A surface that mixes exposed backbone, charged side chains and scattered hydrophobic patches poses a chemical problem: a binder must cover it while compensating the polar groups for the water they lose. The target here, a Cupin 2 conserved barrel domain protein from Caldivirga, presented such a site across its strands, loops and helices.

The target sequence was: MPLYRLSNIKGEEVNALTTRRYINGERMTLAQFMFKKGAKVKRHAHINEQFSIILTGRLRFRINNEEYIAEAGDVVHVPSNMEHEVEALEDSIVVDVYSPIREDWLKGEDKYLR

The starting design, an 83-residue minibinder, was: DPEEERALLEGFGRGLDSQLENARALGPELRAFQFRIYRRVVARSTRNPRLQLEVFREVLRRYPDVREVLEDRIRRLEAELAR

Co-folded model of the target and the binder:
Amino acid sequence: MPLYRLSNIKGEEVNALTTRRYINGERMTLAQFMFKKGAKVKRHAHINEQFSIILTGRLRFRINNEEYIAEAGDVVHVPSNMEHEVEALEDSIVVDVYSPIREDWLKGEDKYLR
Amino acid sequence: DPEEERALLEGFGRGLDSQLENARALGPELRAFQFRIYRRVVARSTRNPRLQLEVFREVLRRYPDVREVLEDRIRRLEAELAR
């Protein structure tokens, strides 16, 4: 009943190097991003607090003008309204947890991904 | 402003397409939950009954199994637009 099998969701190719699949709970969004090497998420901010859990790969995060290299097993915390950008240094799979839910995505306000 | 209105409508189109795609592999119960969330967000985000009706009808066309989630809202929107 409450089981989501994310691997069964093909996902949305938001650009040539990035696929996104996600589900919403009452207060949280859980997303899985599949990045090909060189994929970028443009600098942006949102009200949602974010944890990014690196499942595989290697990514550069720039958060408030500081750079962090994140590898599998690492977690990156992005506070509410903090500007950040991401570049995949390798093919990477990342799980993002957001609170509150990503209402902007439901309204198509996601051009920074495309 | 007509350009702002068009951009808003295009945004809702992208959001609809995203939700339709993310719901493709879900069973009926989980799909219903996701579209209860979507219904609430759309209703809070616009006062345009035609836009709401358009997106909700497309969800129902694609996923008839969420009829119970959307039918009351669709019925109310249709009544509003008939006046």

All structures and effects on binding came from computer modelling, and none was measured.

The binder's first helix lay against target E12, Y22, K107 and G108, and its second ran from target Y4 past N24 to E103 and L106. Each round mutated the incumbent, the best design so far, and mutations were carried forward only if they improved on it.

Round 1 made R14E in the first helix, where the arginine hydrogen-bonded to the backbone of target G108 but lay near the positive K111 and R114. Computed binding went down. Glutamate formed a salt bridge with target K111, yet lost the backbone bond and approached the negative D110, probably an unprofitable exchange.

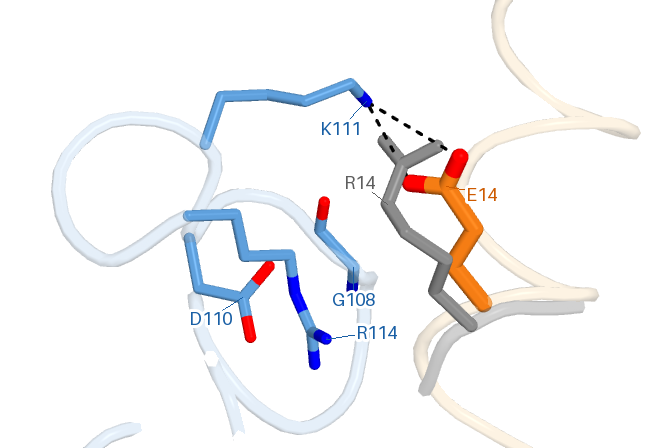
R14E is shown with target G108, D110, K111 and R114, with the old side chain gray, the new one orange and target residues blue. Only one of the repeated predictions is pictured each time, with dashes for its possible hydrogen bonds; the discussion ignores those that don't recur across predictions.

Round 2 combined E29Y and V41Y in the second helix. E29 had only grazed target M1, while V41 rested against target E103 and L106. The pair was strongly disfavored by the calculation. No reliable binding arrangement emerged, so neither tyrosine could be singled out as the cause.

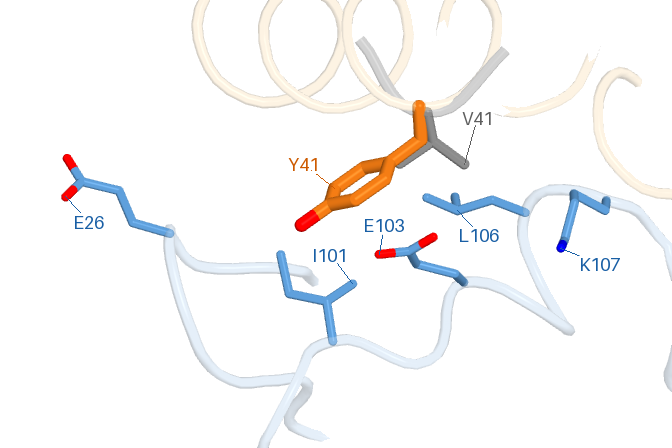
V41Y is shown with target E103, L106 and K107.

Round 3 paired L30D with V41L, changing the leucine that covered target P2 and Y4 and the valine against E103 and L106. Computed binding fell steeply, and the complex could not be modelled with confidence. Putting a charge against a largely nonpolar patch may have been costly, although V41L could also have contributed.

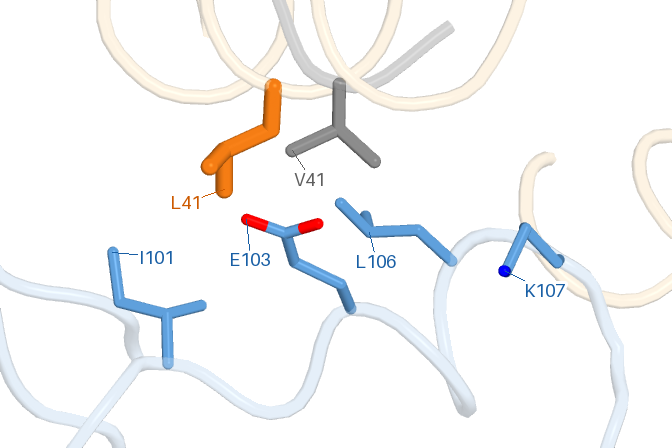
V41L is shown with target I101, E103, L106 and K107.

In round 4, I37W replaced an isoleucine in light contact with target N24, G25, E26, I101 and L106. The variant badly underperformed in silico and had no dependable placement. A residue with light contacts all around may still be enclosed, leaving too little room for an indole ring.

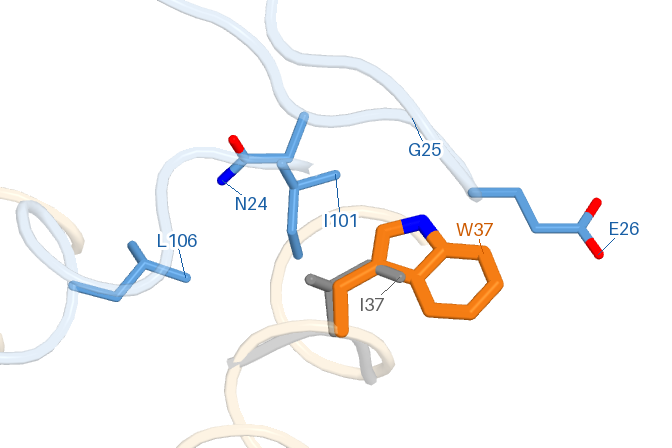
I37W is shown among target N24, G25, E26, I101 and L106.

Round 5 introduced R14T and S18W. R14 had bonded to the backbone of target G108, and S18 to target E12 and Y22. The calculation disfavored the pair. Threonine only brushed target R114, tryptophan leaned on E12, and binder N22 shifted from target Y22 toward I9 and G11. Lost hydrogen bonds plausibly mattered, but the two mutations could not be separated.

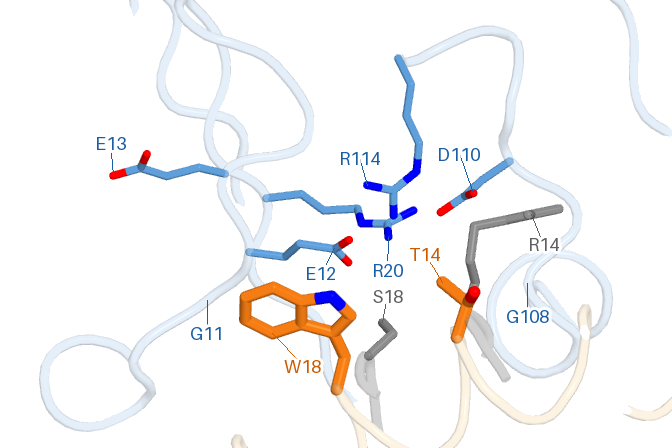
S18W and R14T are shown with target E12, R20, G108 and R114.

Round 6 tried E29F, at the glutamate that skimmed target M1. Computed binding dropped. The ring did settle against M1, so the contacts did not explain the loss.

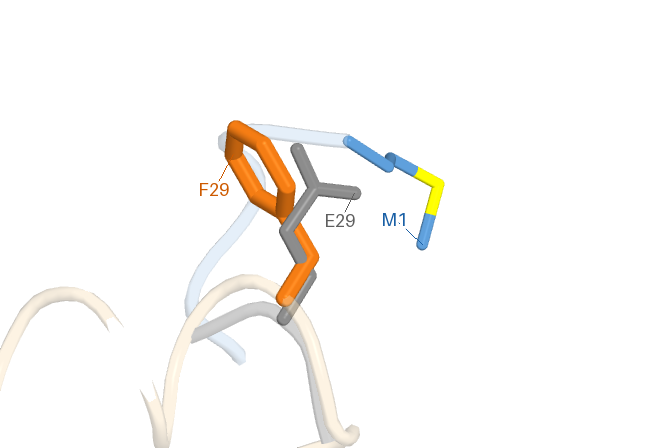
E29F is shown beside target M1.

Round 7 made F33I, removing a ring that lay over target G25 and E26. This design underperformed in silico. Isoleucine scarcely reached target Y4, while binder I37 closed onto target N24 and G25. A beta-branched side chain suits a helix relatively poorly, and it may have offered nothing to offset the lost contact.

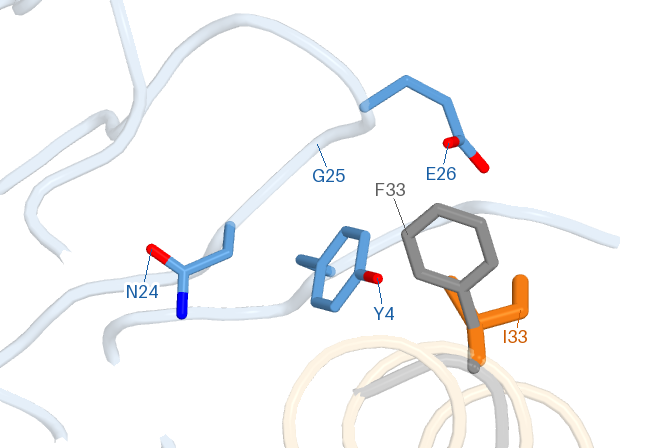
F33I is shown with target Y4, N24, G25 and E26.

In round 8, R44Y replaced the arginine that formed a salt bridge with target E103. The mutation was disfavored by the calculation. Tyrosine found no lasting partner on the target, which suggested that the charge pair had been useful.

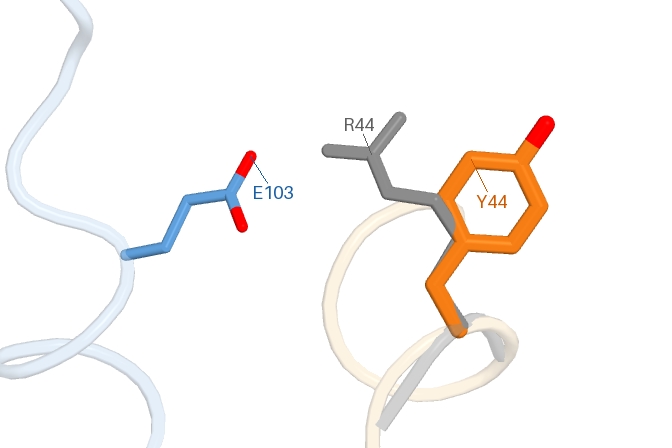
R44Y is shown beside target E103.

Round 9 tested Q34V. The glutamine had hydrogen-bonded to target Y4 and the backbone of N24 while lying against I23 and N24. Computed binding went down sharply, and no trustworthy complex was predicted. Valine is shorter and its side chain cannot hydrogen-bond, so it probably left those polar groups unsatisfied.

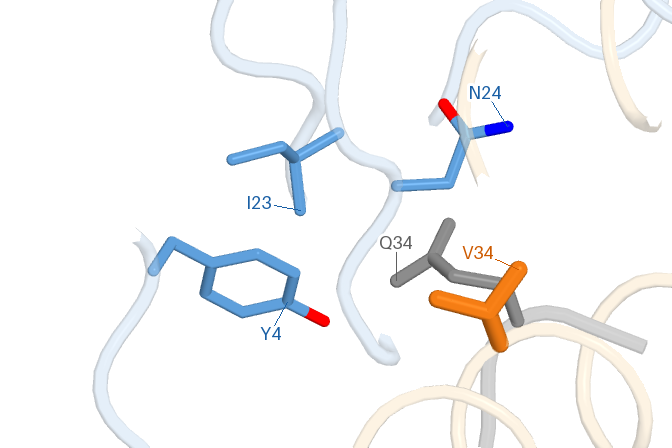
Q34V is shown with target Y4, I23 and N24.

Round 10 made R14H, again replacing the arginine bonded to the backbone of target G108. It underperformed in silico, and the starting design remained the incumbent. Histidine made only glancing contact with G108. Every replacement here had lost that bond, suggesting that arginine's reach was worth the nearby positive charges.

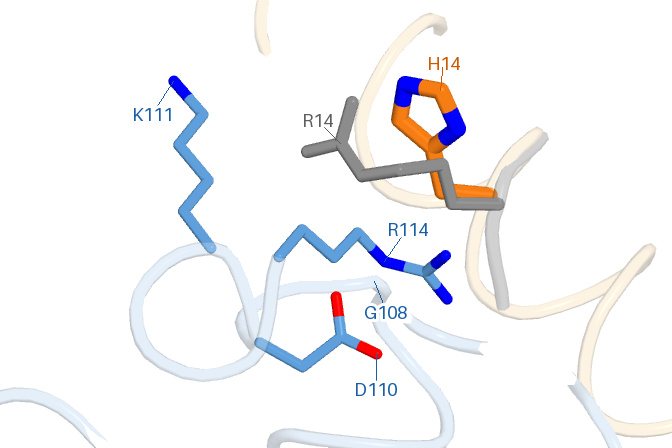
R14H is shown with target G108, D110, K111 and R114.

Round 11 placed A25N in the binder's connecting loop, where alanine rested on target N8. Computed binding went up, and this design became the incumbent. Asparagine hydrogen-bonded to the backbone of N8, so the gain probably came from giving an exposed peptide group a polar partner.

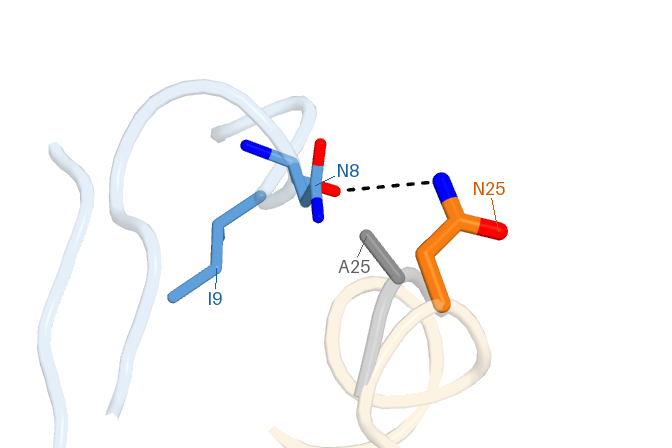
A25N is shown with target N8 and I9.

Round 12 tried V41Y alone, at the valine against target E103 and L106. The calculation disfavored it. Tyrosine kept those neighbors, reached target K107 and bonded to the backbone of E103, while binder E21 and N22 gained contacts with target G11 and I9. These additions did not explain the loss, though fitting the larger ring may have carried a cost.

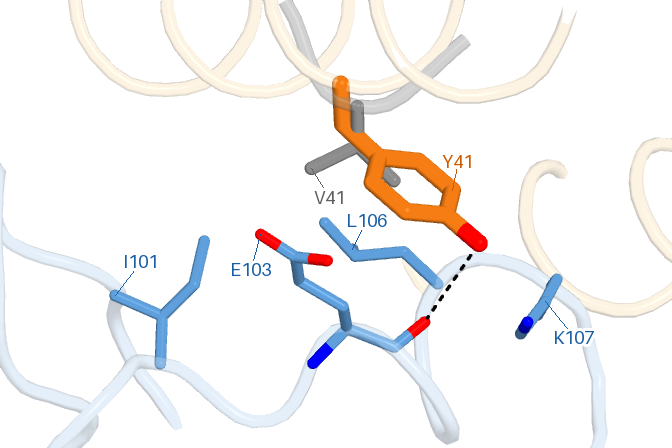
V41Y is shown with target I101, E103, L106 and K107.

In round 13, F33A removed the ring over target G25 and E26. The variant outperformed the incumbent in silico, and F33A was carried forward with A25N. Alanine hardly touched target Y4, but binder I37 settled on target G25, binder N22 met target I9, and binder E21 formed a backbone bond with target G11. Those contacts had also appeared in losing designs. Alanine's small size and strong helix preference may better explain why it helped where isoleucine had not.

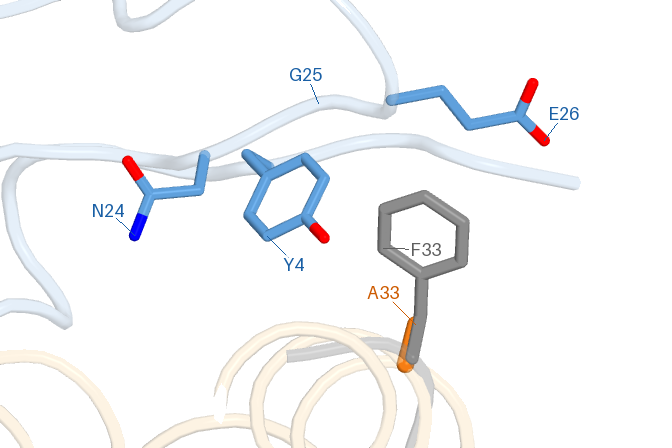
F33A is shown with target Y4, N24, G25 and E26.

Round 14 made Q34L, at the glutamine still bonded to target Y4 and the backbone of N24. Computed binding plunged. Leucine only brushed N24, and binder S18 and E21 lost hydrogen bonds to target R20 and G11. Since leucine is close to glutamine in size, this result and Q34V together pointed to a need for the amide.

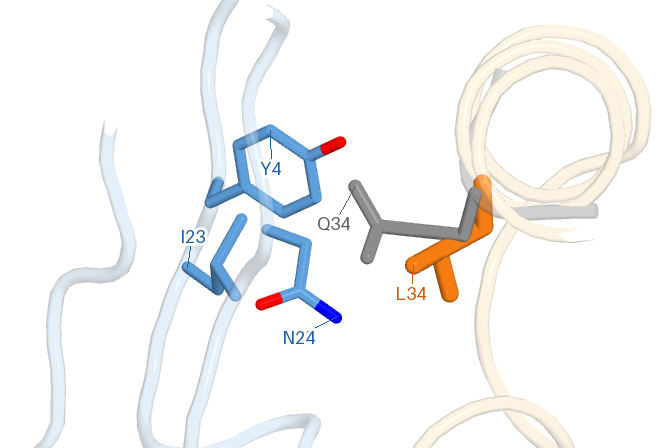
Q34L is shown with target Y4, I23 and N24.

Round 15 combined Y38L and R40F. Y38 had lain against target L106, and R40 had bonded to the backbone of target E26. The pair underperformed in silico by a wide margin. Leucine kept only faint contact with L106, and phenylalanine merely grazed target E103. Either the lost packing or the lost hydrogen bond could have been responsible.

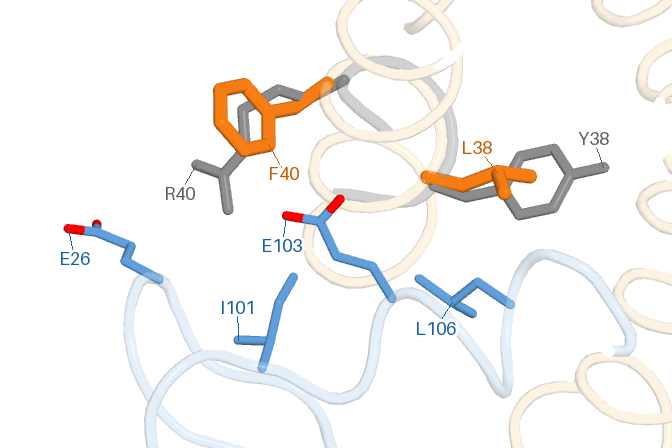
R40F and Y38L are shown with target E26, I101, E103 and L106.

Round 16 introduced E21S and L30H. E21 had a salt bridge with target K10, a backbone bond with G11 and contact with E12, while L30 covered target P2 and Y4. The calculation heavily disfavored the combination. Serine kept little of glutamate's contact, whereas histidine bonded to the backbone of target M1 and L3 and rested on M1 and Y4. The losses at binder position 21 were a plausible cause, but were not tested alone.

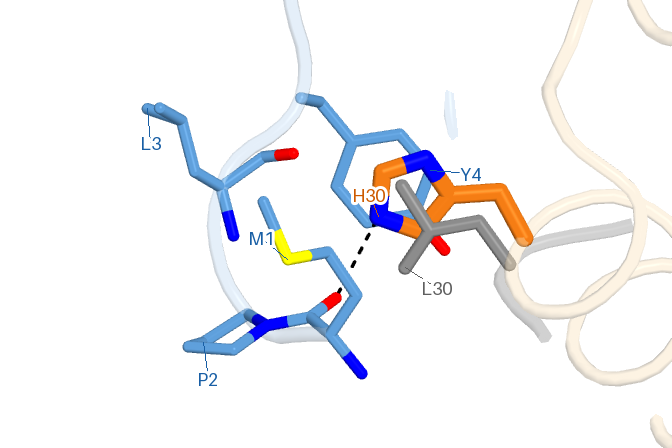
L30H is shown with target M1, P2, L3 and Y4.

Round 17 paired Q19L with L30Q, changing the glutamine against target L106 and the leucine over target P2 and Y4. Computed binding rose, and both mutations entered the incumbent. L19 stayed against L106 and gained a backbone hydrogen bond to target Y22. Q30 bonded to the backbone of target M1 and L3, binder E29 also bonded to M1, and binder Q34 traded its bond to target Y4 for another to N24. Leucine plausibly suited its hydrophobic neighbor, and glutamine the exposed backbone. Histidine had made the same bonds from position 30 in a losing pair, however, and neither mutation could be credited alone.

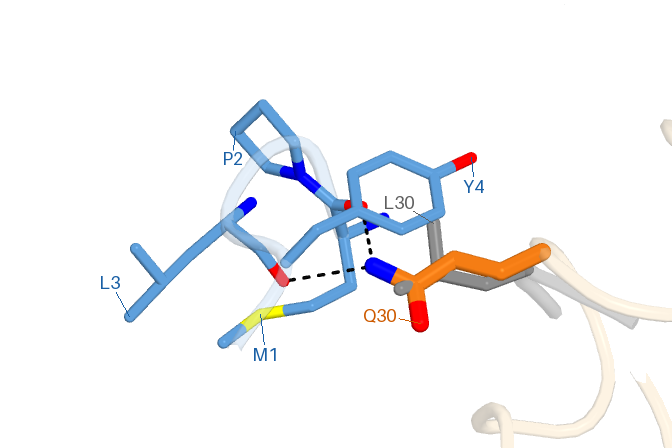
L30Q is shown with target M1, P2, L3 and Y4.

Round 18 tested L19E, at the new leucine contacting target Y22 and L106. It fell far short of the incumbent in silico. Glutamate still contacted both, but binder S18 lost its bond to target Y22, and binder E21 its links to target K10 and G11. A charge beside L106 was probably costly to strip of water and may have displaced the first helix.

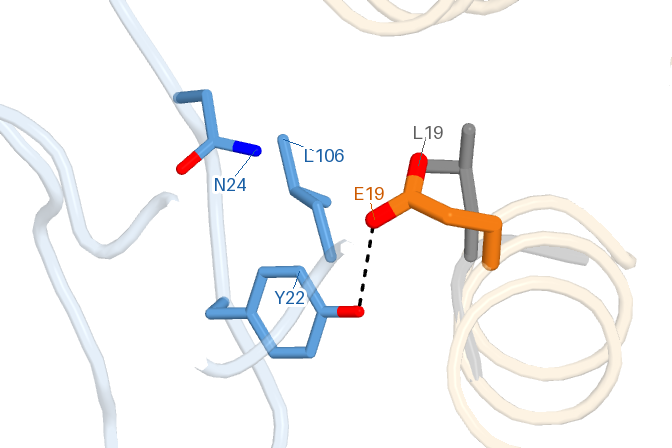
L19E is shown with target Y22, N24 and L106.

Round 19 made S45E, at a serine that by then only skimmed target K107. Computed binding was essentially unchanged, and the incumbent stayed. Glutamate lay against K107 and formed a salt bridge with it, but the attraction may have just repaid the cost of ordering and desolvating two flexible side chains.

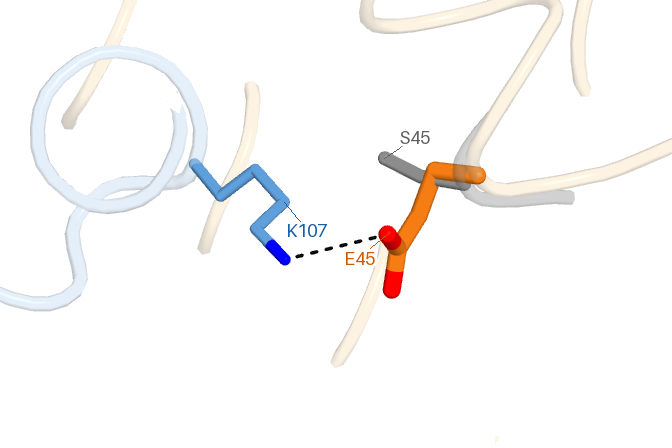
S45E is shown beside target K107.

The best design overall came from round 17 and carried Q19L, A25N, L30Q and F33A. It far outperformed the starting design in silico, and its interface was predicted with confidence.

Its sequence was: DPEEERALLEGFGRGLDSLLENARNLGPEQRAAQFRIYRRVVARSTRNPRLQLEVFREVLRRYPDVREVLEDRIRRLEAELAR

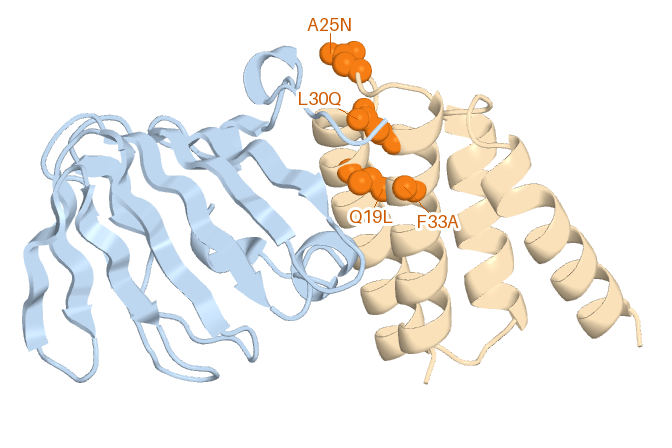
The whole final complex is shown with the target pale blue, the binder pale orange and the side chains that differ from the start as orange spheres.

Against this target, the predictions favored a binder that satisfied exposed backbone while packing around L106. On the binder's first helix, that meant a long hydrogen-bond donor, R14, for target G108, a small hydroxyl, S18, for target E12, R20 and Y22, a nonpolar L19 for target L106, and an acidic E21 for target K10. Binder N22, never mutated, added an amide against target E12 and Y22. Asparagine was favored at loop position 25, although its bond to target N8 was not evident in the final complex.

On the second helix, the predictions favored glutamines at 30 and 34 for the target's N-terminal backbone and N24, alanine at 33, compact hydrophobic residues at 37 and 41, tyrosine at 38, and arginines at 40 and 44 for target E26 and E103. The preferences at binder positions 18, 21, 30, 38 and 40 rested only on paired mutations. The calculations argued against aromatic rings at 29, 37, 41 and 44, a nonpolar residue at 34, and a negative charge at 14, 19 or possibly 30, even where such a change added contacts.